Biochemist: The target is a nuclease from Thermus, possibly just one domain of it: MARLAQLALLLFWPALALALSPGQLQGPVAVLKVVDGDTVELAGLGRVRLIGIDAPESSPNERARLQARQSGQEVQEVVRLGLLAKRFTEGLLRGKQVWLELDVQERDRYGRVLAYLYLEDPRGDWSYGGKRYRQVNLEILRAGWADPLTIPPNVRYAELYLEASREARAKGRGMWGNPPP

The starting design is a 67-residue minibinder: MSRYDEYTDDELIDFFVKSLKLHGMSDEEAEEFRRALRRYRDRMDREDFYDVYEIFYRRYYYRRRRR

Structure prediction before any mutation:
């Protein structure tokens, strides 16, 4: 009984039900540089902004001051967390190639490519073309190093991201640590 | 063609409101947002619309973060 049910689950269930599925992936492309926690530079594409997430600013600029006012934090705390978020993204991407998924709006007003990024990983929870992947945007949220930032029309994973962010906060991950990292 | 230009101003405002409500904006706050964008639409381009949206999004969302 259990062995037949287990075999059926192994043959059908993991392939059908539990993997997330992206739209069309492009790539791979080399990661040249991590600019900050939510922005990277990719070979042949220039600056790429990760859709749906907002990492703390890693420089004491006007955006960092705005984040500080909105969150009730000091500017230096925002910048410190931003540097940690950048290190996390670097840890994921240094020396790697990524695949891209685009959404409705493909570039922002600054000319940056807007994308969801993927790393091929046999243990990943995404499936595409018979291979497994991790979605970088989602991993940063799960680790507690960004907030969700939904900017229409790019909303493909907005609900998934909100749920992931709520869990990261509830479990005290990343910037939600107690004491703070 | 750019998908960015496929929406009218009213359609874009509706998308903005739907997103803000997903993140906890109340009906009253949504009405204020619509009124603000409609009042000043003749003085704003599309990038200004997105700037206003981000201000509302960040204010509401970050209001809920821990101190």
């Amino acid at each position: 009984m259990a062995r037949l049910a287990q075999l059926a689950l192994l043959l059908f269930w993991p392939a059908l039900a539990l993997a997330l599925s992206p739209g069309q992936l492009q790539g791979p492309v080399a990661v040249l540089k991590v600019v900050d926690g939510d922005t990277v530079e990719l070979a042949g594409l220039g600056r790429v902004r990760l859709i749906g997430i907002d990492a703390p600013e890693s420089s004491p600029n006007e955006r960092a001051r705005l984040q500080a006012r909105q969150s009730g934090q000091e500017v230096q705390e925002v910048v410190r967390l931003g540097l940690l978020a950048k290190r996390f993204t670097e840890g994921l991407l240094r020396g790697k190639q990524v695949w891209l998924e685009l959404d409705v709006q493909e570039r922002d007003r600054y000319g940056r490519v807007l994308a969801y990024l993927y790393l091929e990983d046999p243990r990943g929870d995404w499936s595409y073309g018979g291979k497994r992947y991790r979605q970088v945007n989602l991993e940063i949220l799960r680790a507690g190093w960004a907030d969700p930032l939904t900017i229409p029309p790019n909303v493909r994973y907005a609900e998934l991201y909100l749920e992931a962010s709520r869990e990261a906060r509830a479990k005290g991950r990343g910037m939600w640590g107690n004491p703070p990292p | 063609m750019s998908r960015y230009d496929e929406y009218t101003d009213d359609e874009l405002i509706d998308f903005f409101v739907k997103s803000l409500k997903l993140h906890g904006m109340s009906d009253e706050e949504a009405e204020e947002f619509r009124r603000a964008l409609r009042r000043y639409r003749d003085r704003m381009d599309r990038e200004d619309f997105y700037d206003v949206y981000e201000i509302f999004y960040r204010r509401y969302y970050y209001r809920r973060r821990r101190r």

Where does it sit?

Structural biologist: Mainly on the target loop from Asp147 to Pro153, which meets the binder's first and third helices. Charged target residues, including Asp54, Arg109 and Arg169, lie around it. All structures and outcomes here are computed predictions, not measurements. Each design is compared with its parent, the best one so far.

Biochemist: Binder Arg66, in the tail, only grazes target Ser71, Arg169 and Trp176. Is R66W expected to increase affinity?

Structural biologist: No change is expected. The tryptophan rests against target Gln73 and Trp176, but contact from a possibly mobile tail seems worth little.

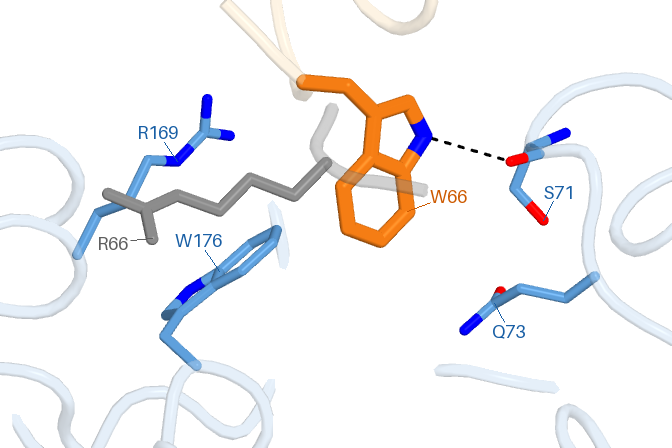
R66W near target Ser71, Gln73, Arg169 and Trp176, with the old side chain gray, the new one orange and target residues blue. Dashes in these pictures mark polar contacts in a single prediction; the discussion ignores those that don't recur across predictions.

Biochemist: Binder Arg67, the last residue, has no lasting target contact. What would you anticipate from R67F?

Structural biologist: Essentially no change. The ring just brushes target Arg169, probably burying too little surface to matter.

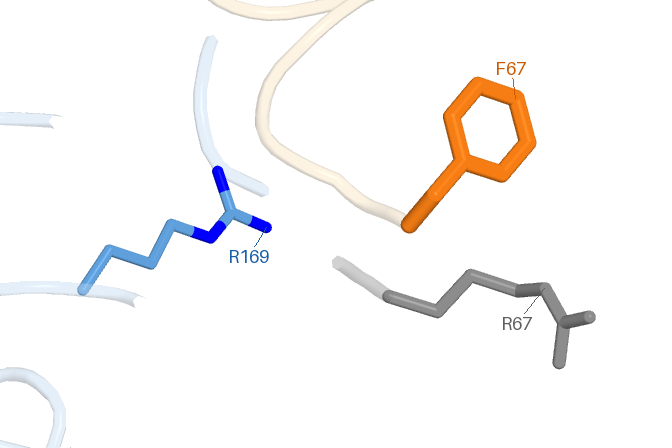
R67F near target Arg169, with the old binder laid onto the new pose.

Biochemist: In the third helix, binder Arg64 has a backbone hydrogen bond with target Arg169 and sits near the like-charged Arg166. Should I worry that R64K might wreck binding?

Structural biologist: No, predicted binding is left alone. The hydrogen bond goes, lysine keeps a positive charge near target Arg166, and binder Tyr4 picks up target Pro153. That bond looks dispensable.

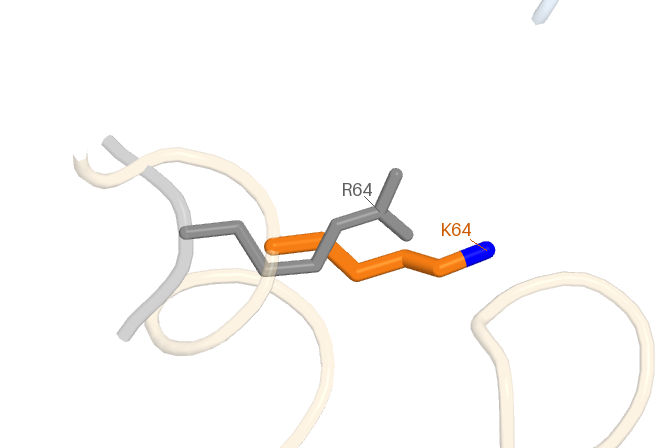
R64K, with no target residue close enough to draw.

Biochemist: Binder Tyr62 hydrogen-bonds to target Asp54 and lies against Gln70 and Ser71. With Y62K, does the binder hold on any differently?

Structural biologist: Not really, in the prediction. Lysine gives those up and only skims target Arg169. Elsewhere, binder Asp51 loses its salt bridge to target Arg109, while binder Phe15 reaches target Pro153. Such gains and losses may cancel.

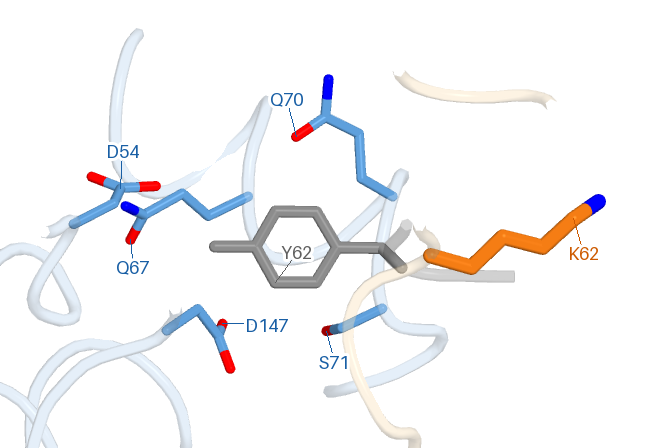
Y62K amid target Asp54, Gln67, Gln70, Ser71 and Asp147.

Biochemist: Binder Arg58, in the third helix, forms a salt bridge with target Asp54, close to the positive Arg63. Is R58V expected to raise affinity?

Structural biologist: No, a decrease is expected, and the binder has no reliable placement. Valine branches right beside the backbone, which may suit neither this helix nor the polar surroundings.

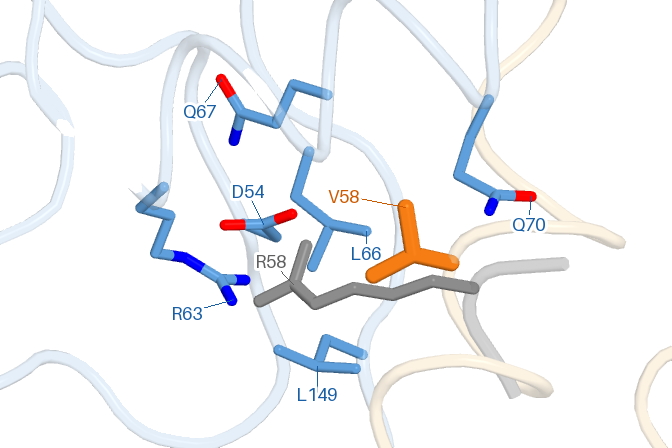
R58V near target Asp54, Arg63, Gln70 and Leu149.

Biochemist: And what would you anticipate from R58N, replacing that same salt-bridging arginine?

Structural biologist: Essentially unchanged binding. The binder shifts, with asparagine just reaching target Gln70. It loses packing on target Ile151 but gains some on Pro153 and Ala158. So the missing salt bridge alone probably doesn't explain valine's decline.

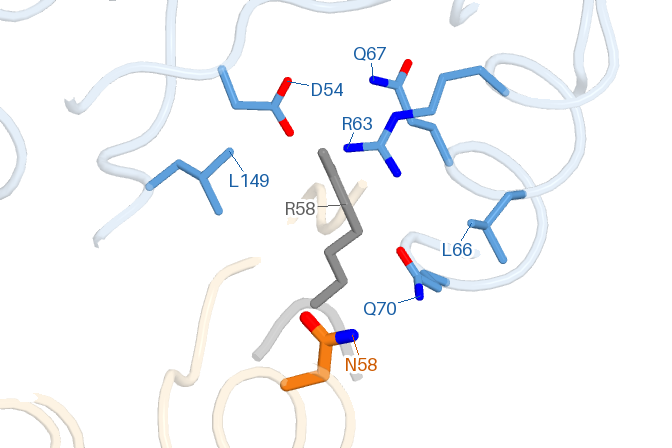
R58N near target Asp54, Arg63, Gln70 and Leu149.

Biochemist: Binder Arg65, ending the third helix, pairs with target Asp147 and leans on Trp176. Could R65Q wreck binding?

Structural biologist: No, it is predicted to make little difference. Glutamine turns to target Arg169, packing against it and making hydrogen bonds that may offset the lost salt bridge.

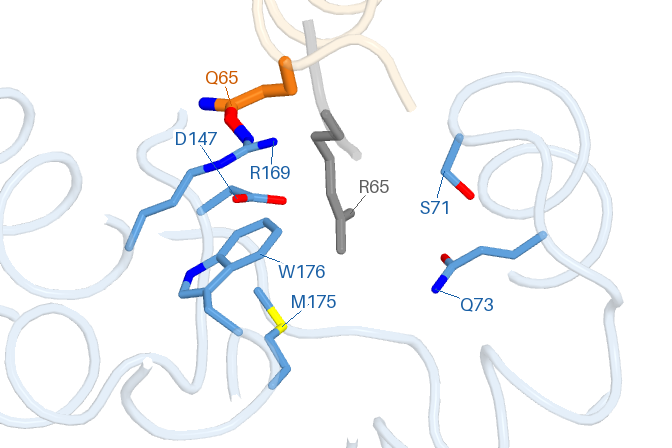
Target Asp147, Arg169 and Trp176 around R65Q.

Biochemist: Binder Tyr53, also in the third helix, covers target Thr150, Ile151 and Pro152 and hydrogen-bonds to the Thr150 backbone. Does Y53V change the hold?

Structural biologist: Yes, the modelled hold weakens, and no dependable pose emerges. Valine is probably too short to span that stretch, and it has no hydroxyl for the backbone.

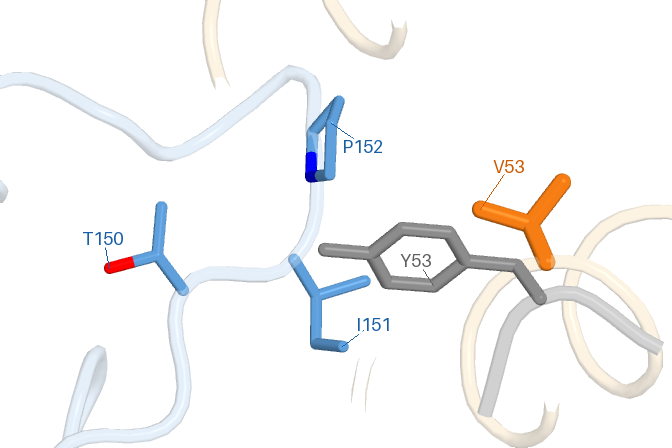
Y53V beside target Thr150, Ile151 and Pro152.

Biochemist: In the first helix, binder Leu22 rests on target Glu159. Should we expect higher affinity from L22I?

Structural biologist: No, about the same is expected. Isoleucine keeps that contact, so either shape of hydrocarbon seems to serve.

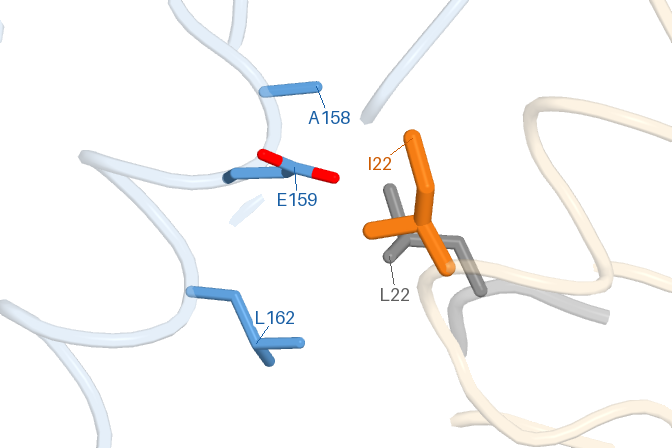
L22I facing target Ala158, Glu159 and Leu162.

Biochemist: Back to binder Arg66, with its glancing contacts to target Ser71, Arg169 and Trp176. What do you anticipate for R66Y?

Structural biologist: Essentially no change. Tyrosine settles against target Ser71 and Gln73. Like tryptophan, it finds a surface without any predicted benefit, suggesting this tail contributes little.

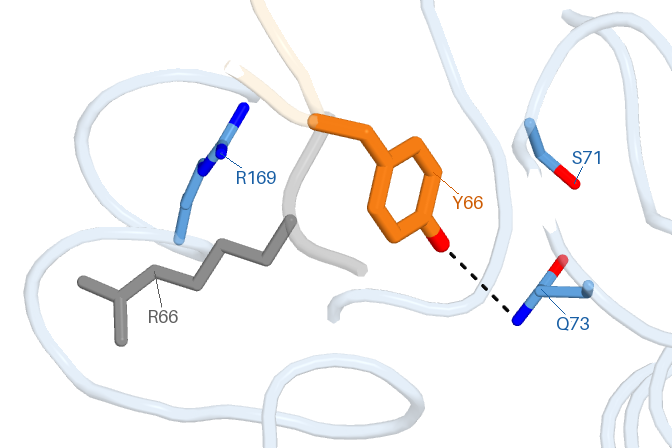
R66Y near target Ser71, Gln73 and Arg169.

Biochemist: Binder Glu47, early in the third helix, lies against target Arg109. I'm worried about E47F. Should I be?

Structural biologist: No, modelled binding stays level. Phenylalanine also packs against that arginine and adds a backbone hydrogen bond to it, while binder Tyr50 bonds to target Gln105. Arginine can pair with rings as well as acids, which may explain the tolerance. The starting design is still the parent.

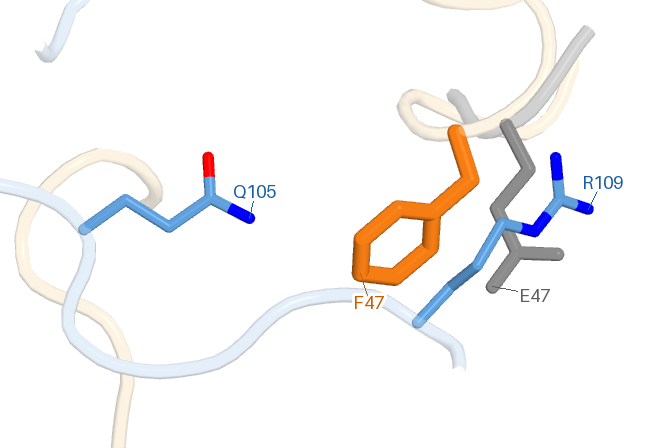
E47F beside target Gln105 and Arg109.

Biochemist: Take binder Arg65 again, with its salt bridge to target Asp147 and contact with Trp176. Does R65N hold on differently?

Structural biologist: Yes, it is predicted to hold better, and it becomes the parent. Asparagine trades those contacts for a backbone hydrogen bond with target Arg169, and binder Tyr57 loses its packing on target Pro148. Glutamine also bonded to Arg169 without a gain, so the contacts don't explain the difference.

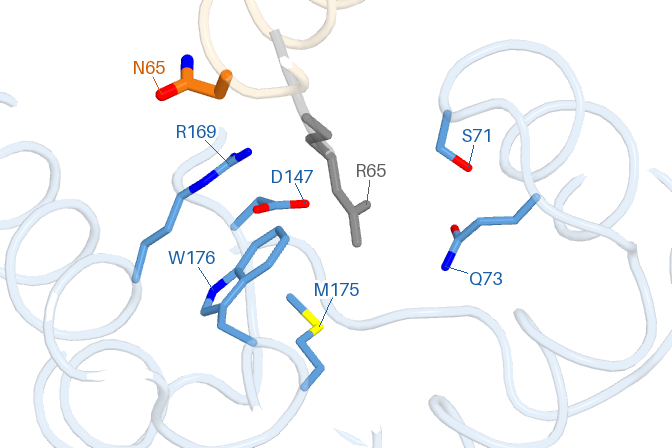
Target Asp147, Arg169 and Trp176 around R65N.

Biochemist: Binder Lys18, in the first helix, makes no consistent target contact. Is K18P expected to increase affinity?

Structural biologist: No, a large decrease is expected, with no trustworthy pose. Proline lacks the backbone NH that a helix needs, so it likely distorts the segment carrying the binder's Phe15, Phe16 and Ser19.

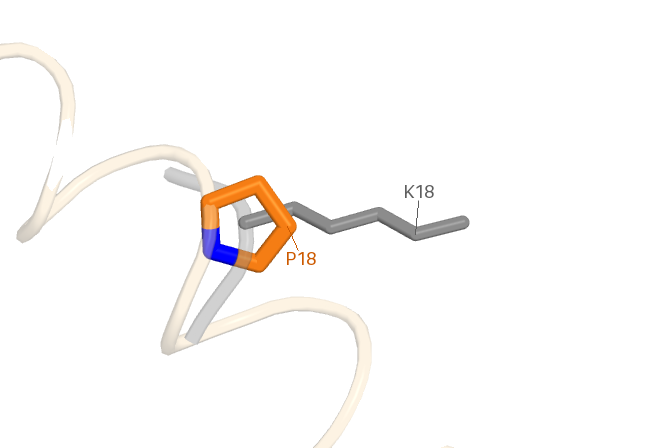
K18P laid onto the earlier design's pose, with no target residue close enough to draw.

Biochemist: In that helix, binder Phe15 sits on target Pro152. What outcome would you anticipate for F15M?

Structural biologist: A large predicted improvement, so this is the new parent, keeping R65N. Methionine contacts both target Pro152 and Pro153. Its flexible, nonpolar chain may follow the adjoining proline rings more closely than a rigid phenyl group can.

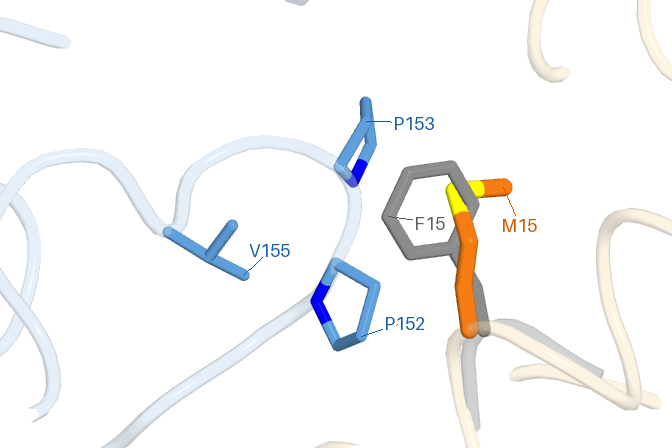
F15M against target Pro152, Pro153 and Val155.

Biochemist: A turn along, binder Ser19 also touches target Pro152. Might S19I ruin binding?

Structural biologist: No, the prediction hardly moves. Isoleucine meets target Thr150 and Val155 instead, while binder Tyr53 and Tyr57 lose their packing on Thr150. The added bulk may simply take over contact from its neighbors.

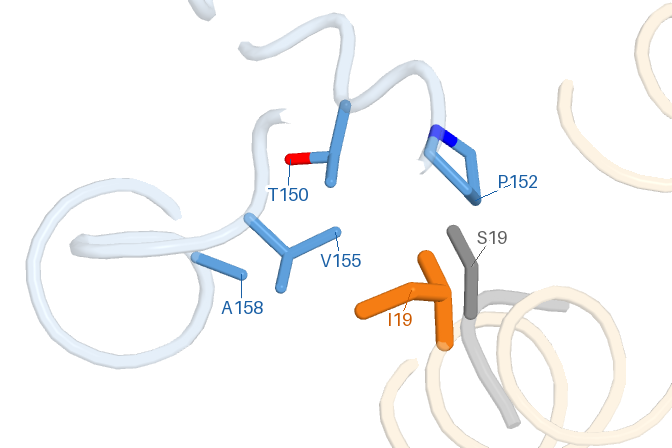
S19I amid target Thr150, Pro152, Val155 and Ala158.

Biochemist: Binder Phe16 lies against target Pro152 too. If we swap in F16I, does the hold change?

Structural biologist: Yes, the predicted hold is far weaker, and the binder's placement becomes uncertain. Aromatic faces stack well on proline, and the shorter, branched isoleucine may fail to reach it or may upset the binder's own packing.

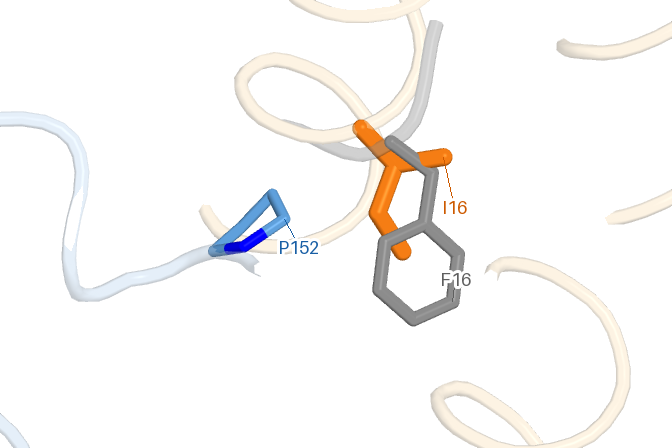
F16I beside target Pro152.

Biochemist: In the third helix, binder Tyr57 now hydrogen-bonds to the backbone of target Pro148, Leu149 and Thr150, and packs against the latter two. Is Y57F expected to increase affinity?

Structural biologist: Yes, an increase is expected, and it joins F15M and R65N in the parent. The hydrogen bonds vanish, but the ring now packs along that whole stretch. Binder Ser19 gains contact with target Thr150, and binder His23 with target Pro148, though binder Arg58 nears the like-charged target Arg49. Burying a hydroxyl means stripping off its water, and its bonds here may not have repaid that cost.

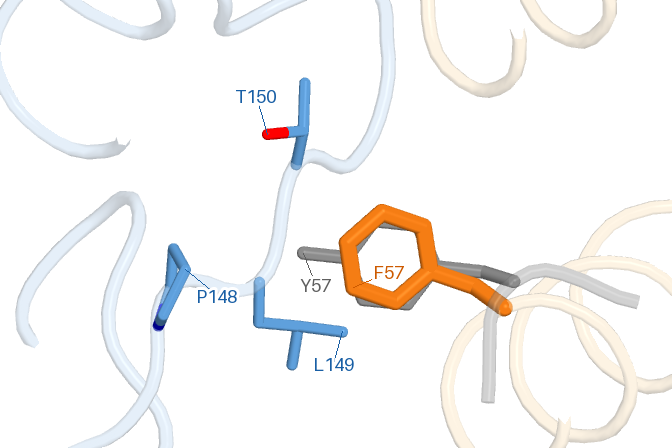
Y57F along target Pro148, Leu149 and Thr150.

Biochemist: Binder Tyr61, a turn further on, hydrogen-bonds to target Asp147 and Ser165 and rests on Asp147 and Pro148. What would you anticipate from Y61W?

Structural biologist: Essentially no change. Tryptophan keeps the Asp147 bond and extends its packing to target Leu162 and Ser165. However, the Ser165 bond goes, as do the contacts binder Ser19 and His23 had just gained. It looks like an even trade.

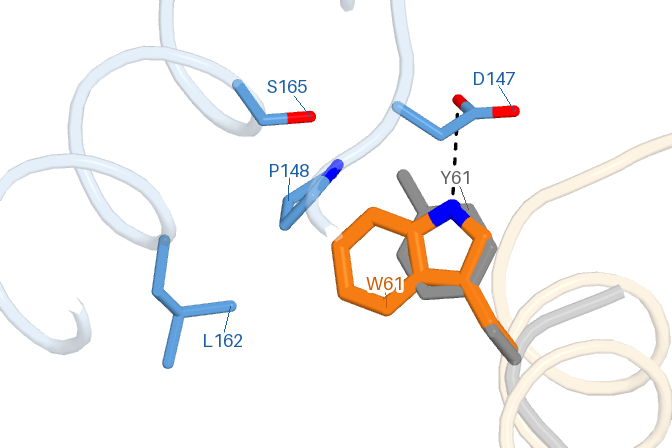
Y61W amid target Asp147, Pro148, Leu162 and Ser165.

Biochemist: Which design comes out best overall?

Structural biologist: The one carrying F15M, Y57F and R65N. It has a confidently modelled interface and is predicted to bind far better than the start: MSRYDEYTDDELIDMFVKSLKLHGMSDEEAEEFRRALRRYRDRMDREDFYDVYEIFFRRYYYRRNRR

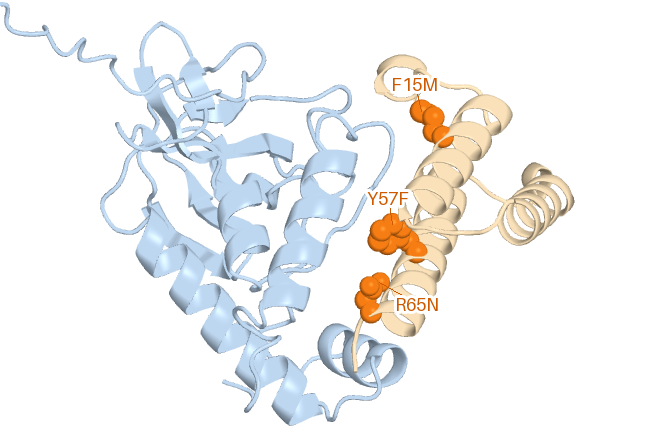
The final complex, target pale blue and binder pale orange, with side chains that differ from the start as orange spheres.

Biochemist: So what does this target want from a binder?

Structural biologist: The predictions favor close, largely nonpolar cover of the target loop from Pro148 to Pro153. On the binder, that means flexible methionine at 15 across the paired prolines, phenylalanine at 16 on Pro152, tyrosine at 53 for both packing and a backbone hydrogen bond, and phenylalanine rather than tyrosine at 57. Binder His23 and Tyr50 also hydrogen-bond to this loop, though neither was varied.

Around the edge, the predictions favor asparagine at binder position 65, facing target Arg169. They accept either tyrosine or tryptophan at 61, and the salt bridges from 58 and 65 appear replaceable. Aromatic rings on the tail and extra bulk at 19 bring no predicted gain. What they disfavor is shrinking the rings at 16 or 53 to branched aliphatic side chains, placing valine at 58, or putting proline into the first helix, even at 18, which has no steady contact with the target.